A binder for this site on the viral A-type inclusion protein from Algoriphagus has to match several kinds of chemistry at once. A patch of aromatic and aliphatic side chains lies beside acidic residues, a proline and a glycine occupy the middle, and lysine and arginine line the far end. Covering the nonpolar surface is favorable, but any polar group buried along with it gives up water and needs a new partner.

The target sequence is: MKRTILYLILASFTLLYACGPSGPSENEILRAEVIAVHDEVMPKMGQLKSLERKALEKAKELQSQEVVDSVAVEKYKALAYDLNHAHEAMFEWMHQYEQLDEGKSEEELEEYLDTQMILVSEVNVEMKTALTKADDLLK

The starting minibinder, 83 residues long, is: QDLEELLSKFLESEHDEEAIEEFKEGLEELEENGLVDEESVEEAIDALEDFFEFKIKYGDPKEKEKYKFPRREGAKALKELLQ

Predicted complex (target, then binder):
Amino acid sequence: MKRTILYLILASFTLLYACGPSGPSENEILRAEVIAVHDEVMPKMGQLKSLERKALEKAKELQSQEVVDSVAVEKYKALAYDLNHAHEAMFEWMHQYEQLDEGKSEEELEEYLDTQMILVSEVNVEMKTALTKADDLLK
Amino acid sequence: QDLEELLSKFLESEHDEEAIEEFKEGLEELEENGLVDEESVEEAIDALEDFFEFKIKYGDPKEKEKYKFPRREGAKALKELLQ
């Protein structure tokens, strides 16, 4: 008997054991990883908004001086834009994220979650980048 | 420490009773020092609700009930600053 047939027989037995209590599937693990990337930065959404306001206040203060340093004004406006964009990116990601297991094969769900990992990781990096820039410029 | 940093610390925590108490104590300190305003508190409420709503809907199913109490207590504490 070829090893392939043996593997098929062994795989069918393991499927019978999966009917009881079981650990997480690969897609359950991947979903948890997507959520973990979100969770790392989501608590900082309020800080994005607060720092945006501080950056805009700084730009307004500099713009109101008798001699305007326009390079500095634009620097703080750009920071405010980056903070707002990162905030909107997370909001948009959460809005489009779906708990959709219904009607999907395991392969379709894996592809969906792989895509979501890429998207949430981009938001995560954007938020961290904006927060680091704010820490540097708003000390 | 400002309100948004205090909120982040609470949201990153284990959300147990000790974390809730620390959050409430931090809010009292910020209020006593005049470091809160209505807009910041309203934004903090929204951020808190968005965080817990996501965790309850999409988080670990075994932990959904875990989040309901800290959500309610945190939101209540923030709302008291608006009165």

All structures and binding effects here are model predictions, and experiments might show otherwise.

The binder meets the target mainly through helices 1 and 3. Each variant is made from, and compared with, the parent sequence, meaning the best design up to that point.

In silico, E5Y, S8Y and K55H together should sharply lower affinity for the target. In the parent sequence, E5 grazes target Q47, S8 hydrogen-bonds to target Q47 and the P43 backbone, and K55 forms a salt bridge with target D39. The variant has no reliable modelled pose, and this comparison alone cannot divide the blame among its edits.

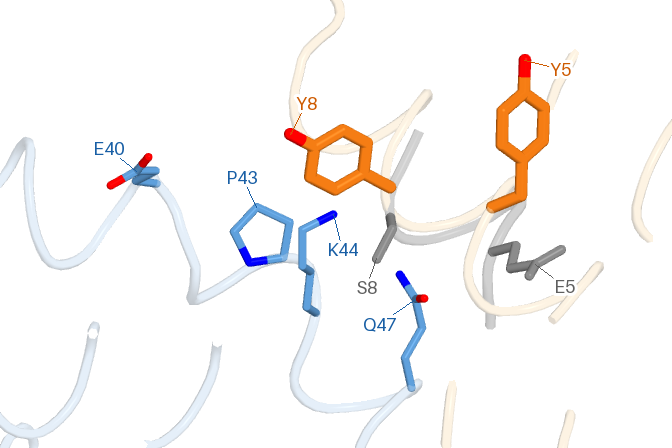
Edits S8Y and E5Y are laid onto the parent pose near target E40, P43, K44 and Q47, with old side chains gray, new ones orange and target residues blue. Dashes in these pictures mark polar contacts in a single prediction; some don't hold up in repeat predictions, and the text doesn't count them.

Variant E4Q behaves as a greatly improved binder in the predictions. On helix 1, E4 lies against target G46, Q47 and S50, with a hydrogen bond to S50 and a salt bridge to R53. Glutamine keeps the packing and gives up both polar links, so the gain may come from a neutral amide being cheaper to bury than a carboxylate. E4Q is carried forward.

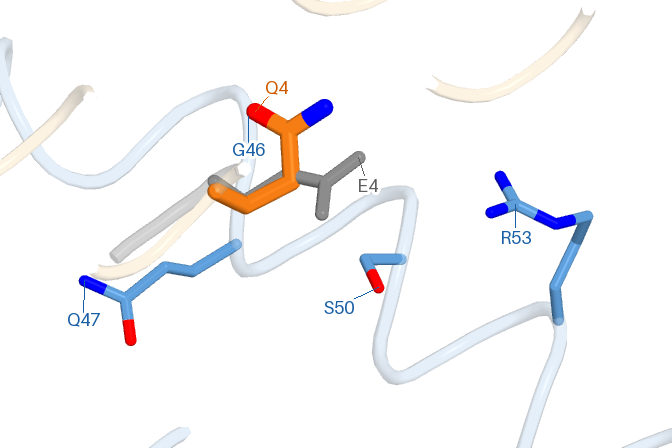
Edit E4Q is shown with target G46, Q47, S50 and R53.

With S8D, computed binding comes out far weaker than for the parent sequence. This helix 1 serine hydrogen-bonds to the backbone of target P43 and to Q47, whereas the aspartate variant cannot be placed with confidence. A larger, charged group probably fits poorly so near the target's main chain.

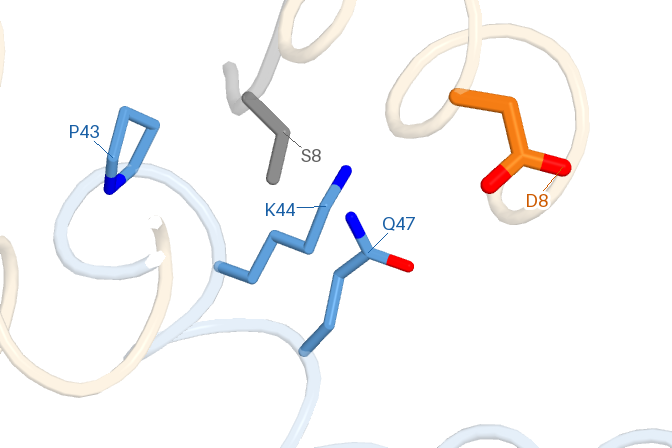
Edit S8D is laid onto the parent pose beside target P43, K44 and Q47.

F54Y is predicted to render the binder less sticky toward the target. From helix 3, F54 nestles among target I35, H38, W93, M94 and Y97. Tyrosine keeps only H38 and M94, suggesting that this largely nonpolar patch accommodates a hydroxyl badly. Among the shifts elsewhere, binder Y58 loses target E98, and binder E39 approaches the like charge of target E57.

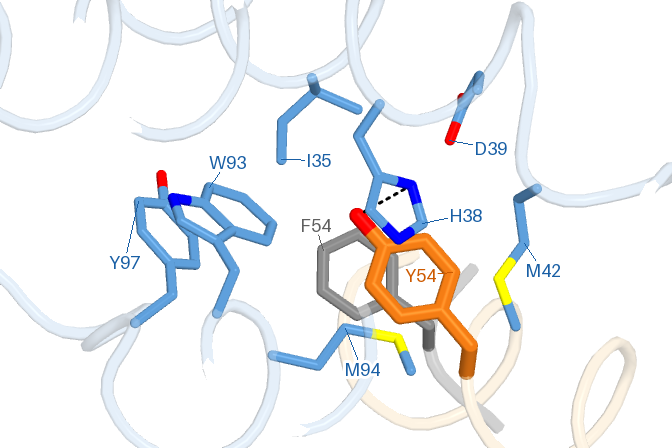
Edit F54Y is shown with target I35, H38, D39, M42, W93, M94 and Y97.

Set against the parent sequence, E43K underperforms by a wide margin in modelled binding. E43 on helix 3 forms a salt bridge with target R53, while lysine finds no lasting partner. The reversal likely costs an attraction and adds positive charge near an already basic surface.

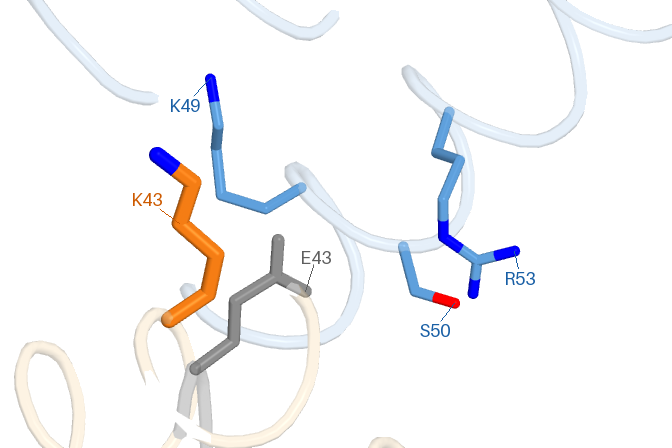
Edit E43K is shown with target K49, S50 and R53.

It would seem that K55H alone leaves predicted affinity much lower. K55 on helix 3 rests against target D39 and pairs with its charge, and with histidine no dependable pose emerges. Being shorter and mostly neutral, histidine presumably cannot replace that salt bridge.

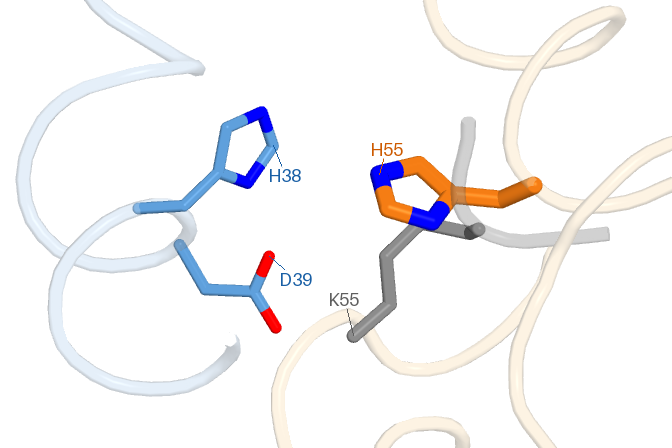
Edit K55H is laid onto the parent pose beside target H38 and D39.

In silico, S8N should lower affinity steeply. Asparagine can donate hydrogen bonds, yet no trustworthy pose shows it taking over serine's links to target P43 and Q47. Since neutral asparagine fails as aspartate does, size or geometry seems a better explanation than charge alone.

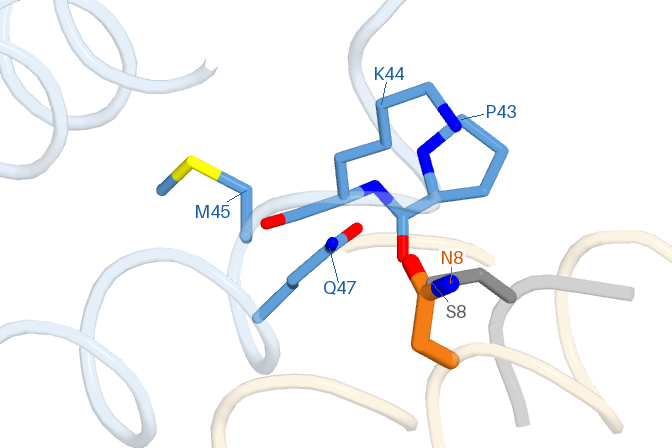
Edit S8N is shown with target P43, K44, M45 and Q47.

Variant Q4Y is modelled as a severely compromised binder. Tyrosine covers target G46, Q47 and S50 just as glutamine does, but the salt bridge from binder D2 to target K54 disappears. The bulky ring may displace the start of the binder chain.

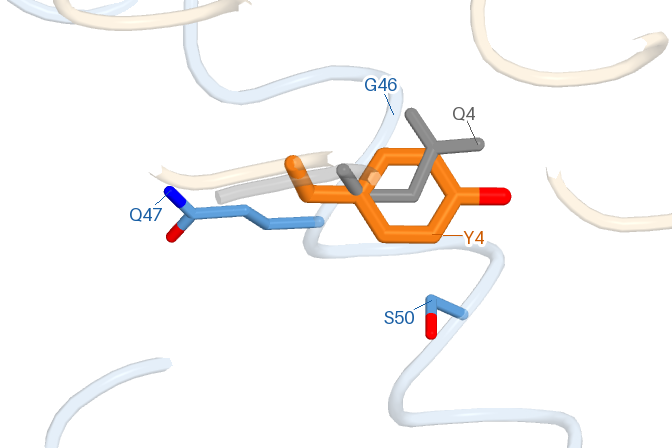
Edit Q4Y is shown with target G46, Q47 and S50.

With K55Q, predicted binding comes out weaker than for the parent sequence. Glutamine offers target D39 a hydrogen bond in place of lysine's packing and salt bridge. The penalty is milder than with histidine, which suggests that a flexible polar group partly substitutes for the positive charge.

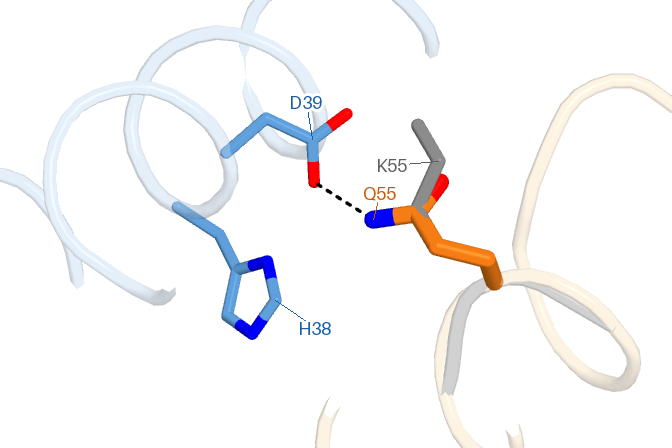
Edit K55Q is shown with target H38 and D39.

Y58H is expected to make the binder stickier toward the target. Y58 on helix 3 lies along the target's Y97, E98 and Q99 loop and hydrogen-bonds to the Y97 backbone. Histidine retains packing with Y97 and Q99, and its own backbone hydrogen-bonds to target R31. The smaller ring may let this end of the helix settle more comfortably. Y58H joins the parent sequence.

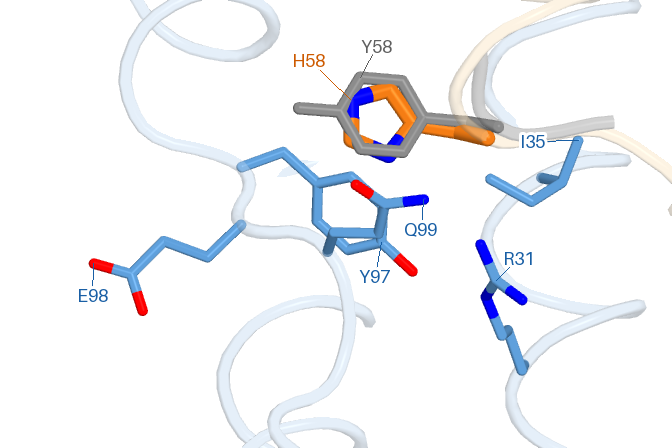
Edit Y58H is shown with target R31, I35, Y97, E98 and Q99.

Compared with this parent sequence, P70A falls far behind in computed binding. Neither proline nor alanine at this helix 4 position keeps in contact with the target, so the contacts do not explain the loss.

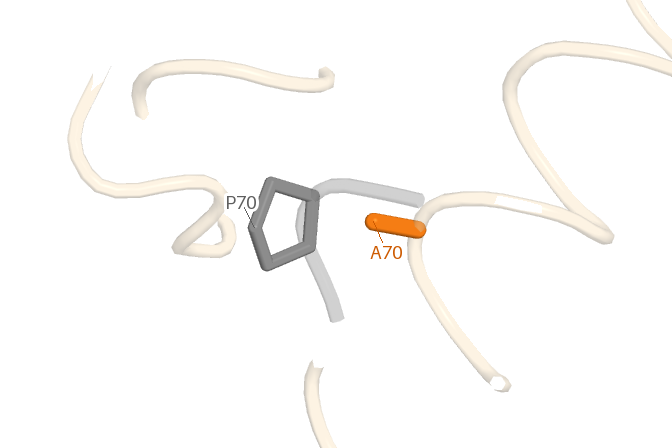
Edit P70A is shown with no target residue close enough to draw.

It appears that E12S leaves predicted affinity about where it was. E12 on helix 1 leans on target P43 and forms a salt bridge with K44, while serine only brushes P43. That bridge seems to add little, as is common for ion pairs exposed to water. The parent sequence stays unchanged.

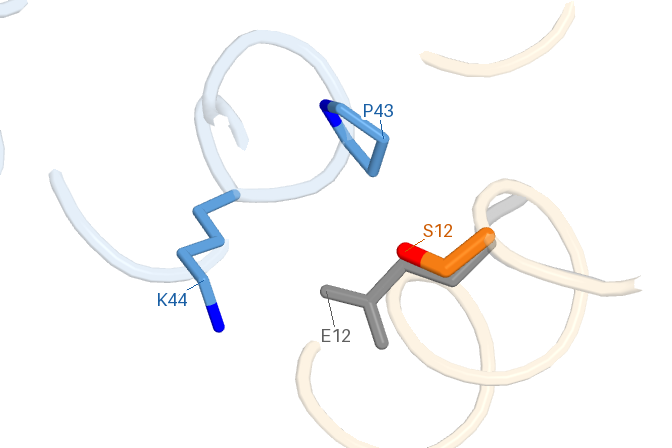
Edit E12S is shown with target P43 and K44.

In silico, E5K should not appreciably alter affinity. On helix 1, lysine packs against target Q47, which glutamate only skims. Binder Q1 gains contacts with target S50 and L51, but binder D2 loses its salt bridge to target K54. These changes may cancel, and the edit is not kept.

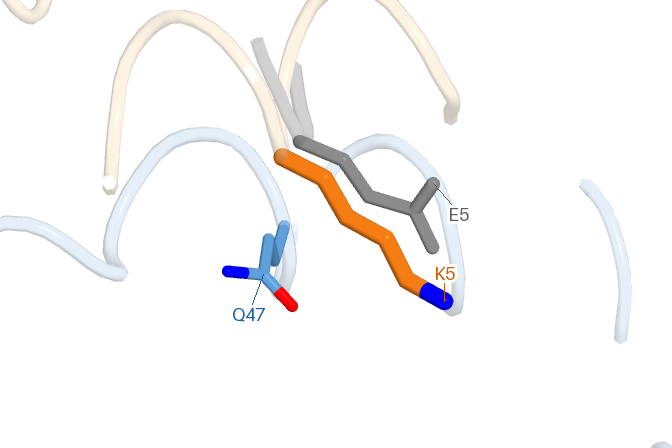
Edit E5K is shown with target Q47.

The variant combining Q4L, F54Y and K68Q behaves as a much poorer binder in the predictions. Leucine preserves the packing on target G46, Q47 and S50, and position 68 on helix 4 has no stable contact either way. Y54 gains target M42 but again loses I35, W93 and Y97, while binder K55 and H58 stop packing against target D39 and Y97, respectively. F54Y probably contributes, given its effect alone, but the other edits' shares are unknown.

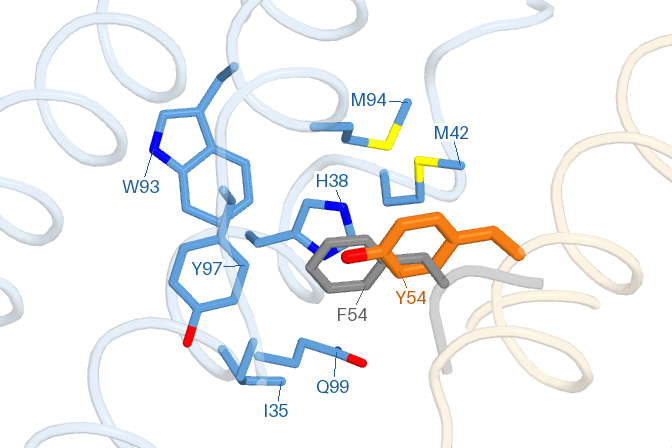
Edit F54Y is shown with target I35, H38, M42, W93, M94, Y97 and Q99.

With D2A, S8L and E43Q, modelled binding comes out far weaker than for the parent sequence. The edits remove the charges that pair with target K54 and R53, along with the hydroxyl beside target P43 and Q47, and no convincing pose results. Crowding at binder position 8 would fit the earlier variants, though it is not isolated here.

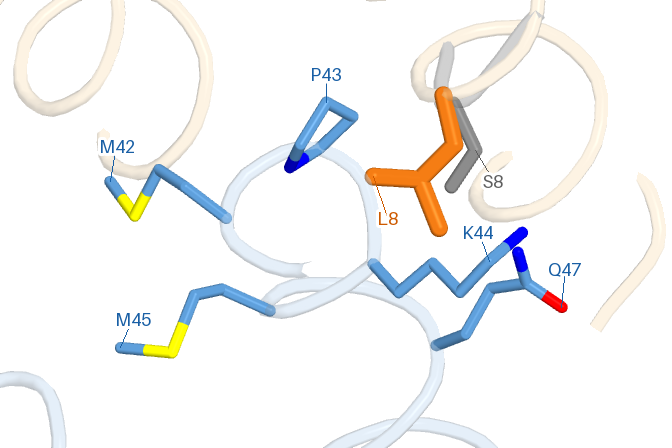
Edit S8L is laid onto the parent pose beside target M42, P43, K44, M45 and Q47.

A47S is predicted to render the binder far less sticky. On helix 3, alanine lightly touches target G46. Serine grazes both M45 and G46, and the hydrogen bond from binder S40 to target R53 is lost. Even an added hydroxyl may disturb the fit where the helices approach each other.

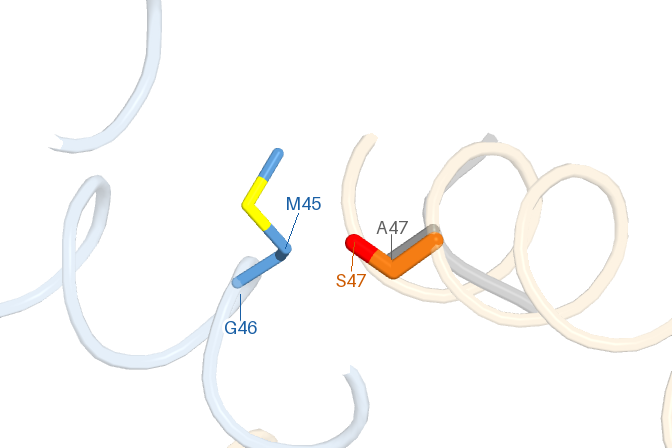
Edit A47S is shown with target M45 and G46.

Against the parent sequence, S40T underperforms heavily in computed binding. S40 on helix 3 hydrogen-bonds to target R53, and although threonine also carries a hydroxyl, the variant's pose is uncertain. Its branched side chain may strain the helix or turn that hydroxyl away.

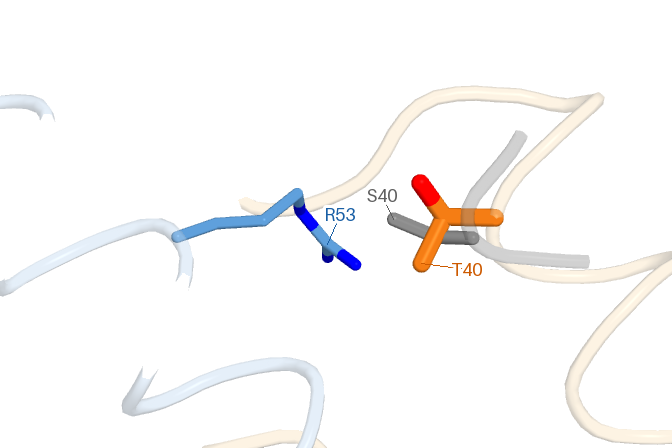
Edit S40T is laid onto the parent pose beside target R53.

It would seem that E12S, E43I and F69K together leave predicted affinity higher. At binder position 43, isoleucine trades the salt bridge with target R53 for packing on G46 and K49, while binder D37 and E39 take over pairing with R53. S12 again gives up the bridge to target K44, and position 69 on helix 4 has no steady contact before or after. Binder S8 gains packing on target P43, and binder Q4 loses target S50. Added nonpolar contact with the arginine still paired is a plausible reason for the gain, but neither E43I nor F69K is tested alone. All three edits are kept.

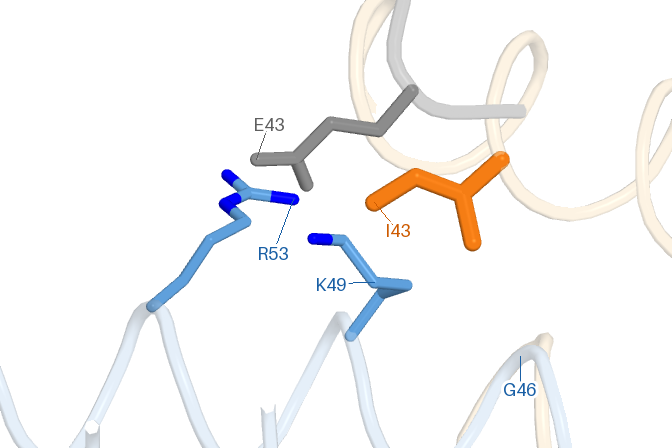
Edit E43I is shown with target G46, K49 and R53.

The best design overall carries E4Q, E12S, E43I, Y58H and F69K. Its interface is modelled with confidence, and its predicted binding is far better than that of the starting design.

Its sequence is: QDLQELLSKFLSSEHDEEAIEEFKEGLEELEENGLVDEESVEIAIDALEDFFEFKIKHGDPKEKEKYKKPRREGAKALKELLQ

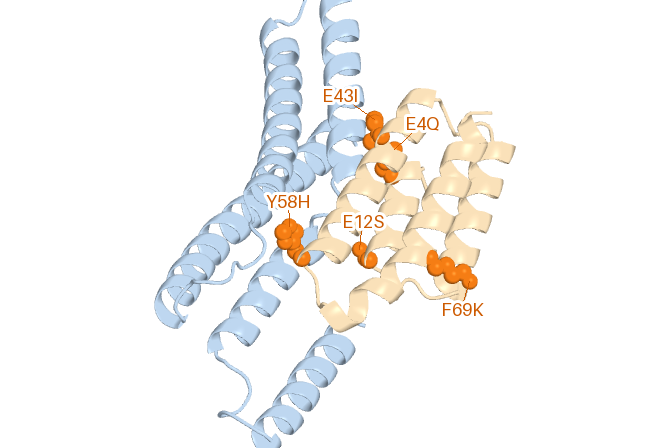
The whole final complex shows the target in pale blue and the binder in pale orange, with side chains that differ from the start as orange spheres.

Along the middle of this site, the predictions favor compact, uncharged binder side chains: glutamine at position 4 over target G46 and Q47, serine at 8 against the target's P43 backbone, and alanine at 47. Binder L11 and F51 add nonpolar cover around target P43, though neither is varied. Toward the aromatic end, the predictions favor phenylalanine at 54 in the nonpolar patch, lysine at 55 opposite target D39, and histidine at 58 along the target loop. At the basic end, they favor serine at 40 and acidic partners for target R53, with isoleucine at 43 accepted in a design where D37 and E39 fill that role.

The edits to avoid, by the same predictions, are larger residues at binder position 8, glutamate or tyrosine at 4, an added hydroxyl at 47 or 54, threonine at 40, lysine at 43, loss of the positive charge at 55, and alanine in place of P70, even though that proline lies outside the interface.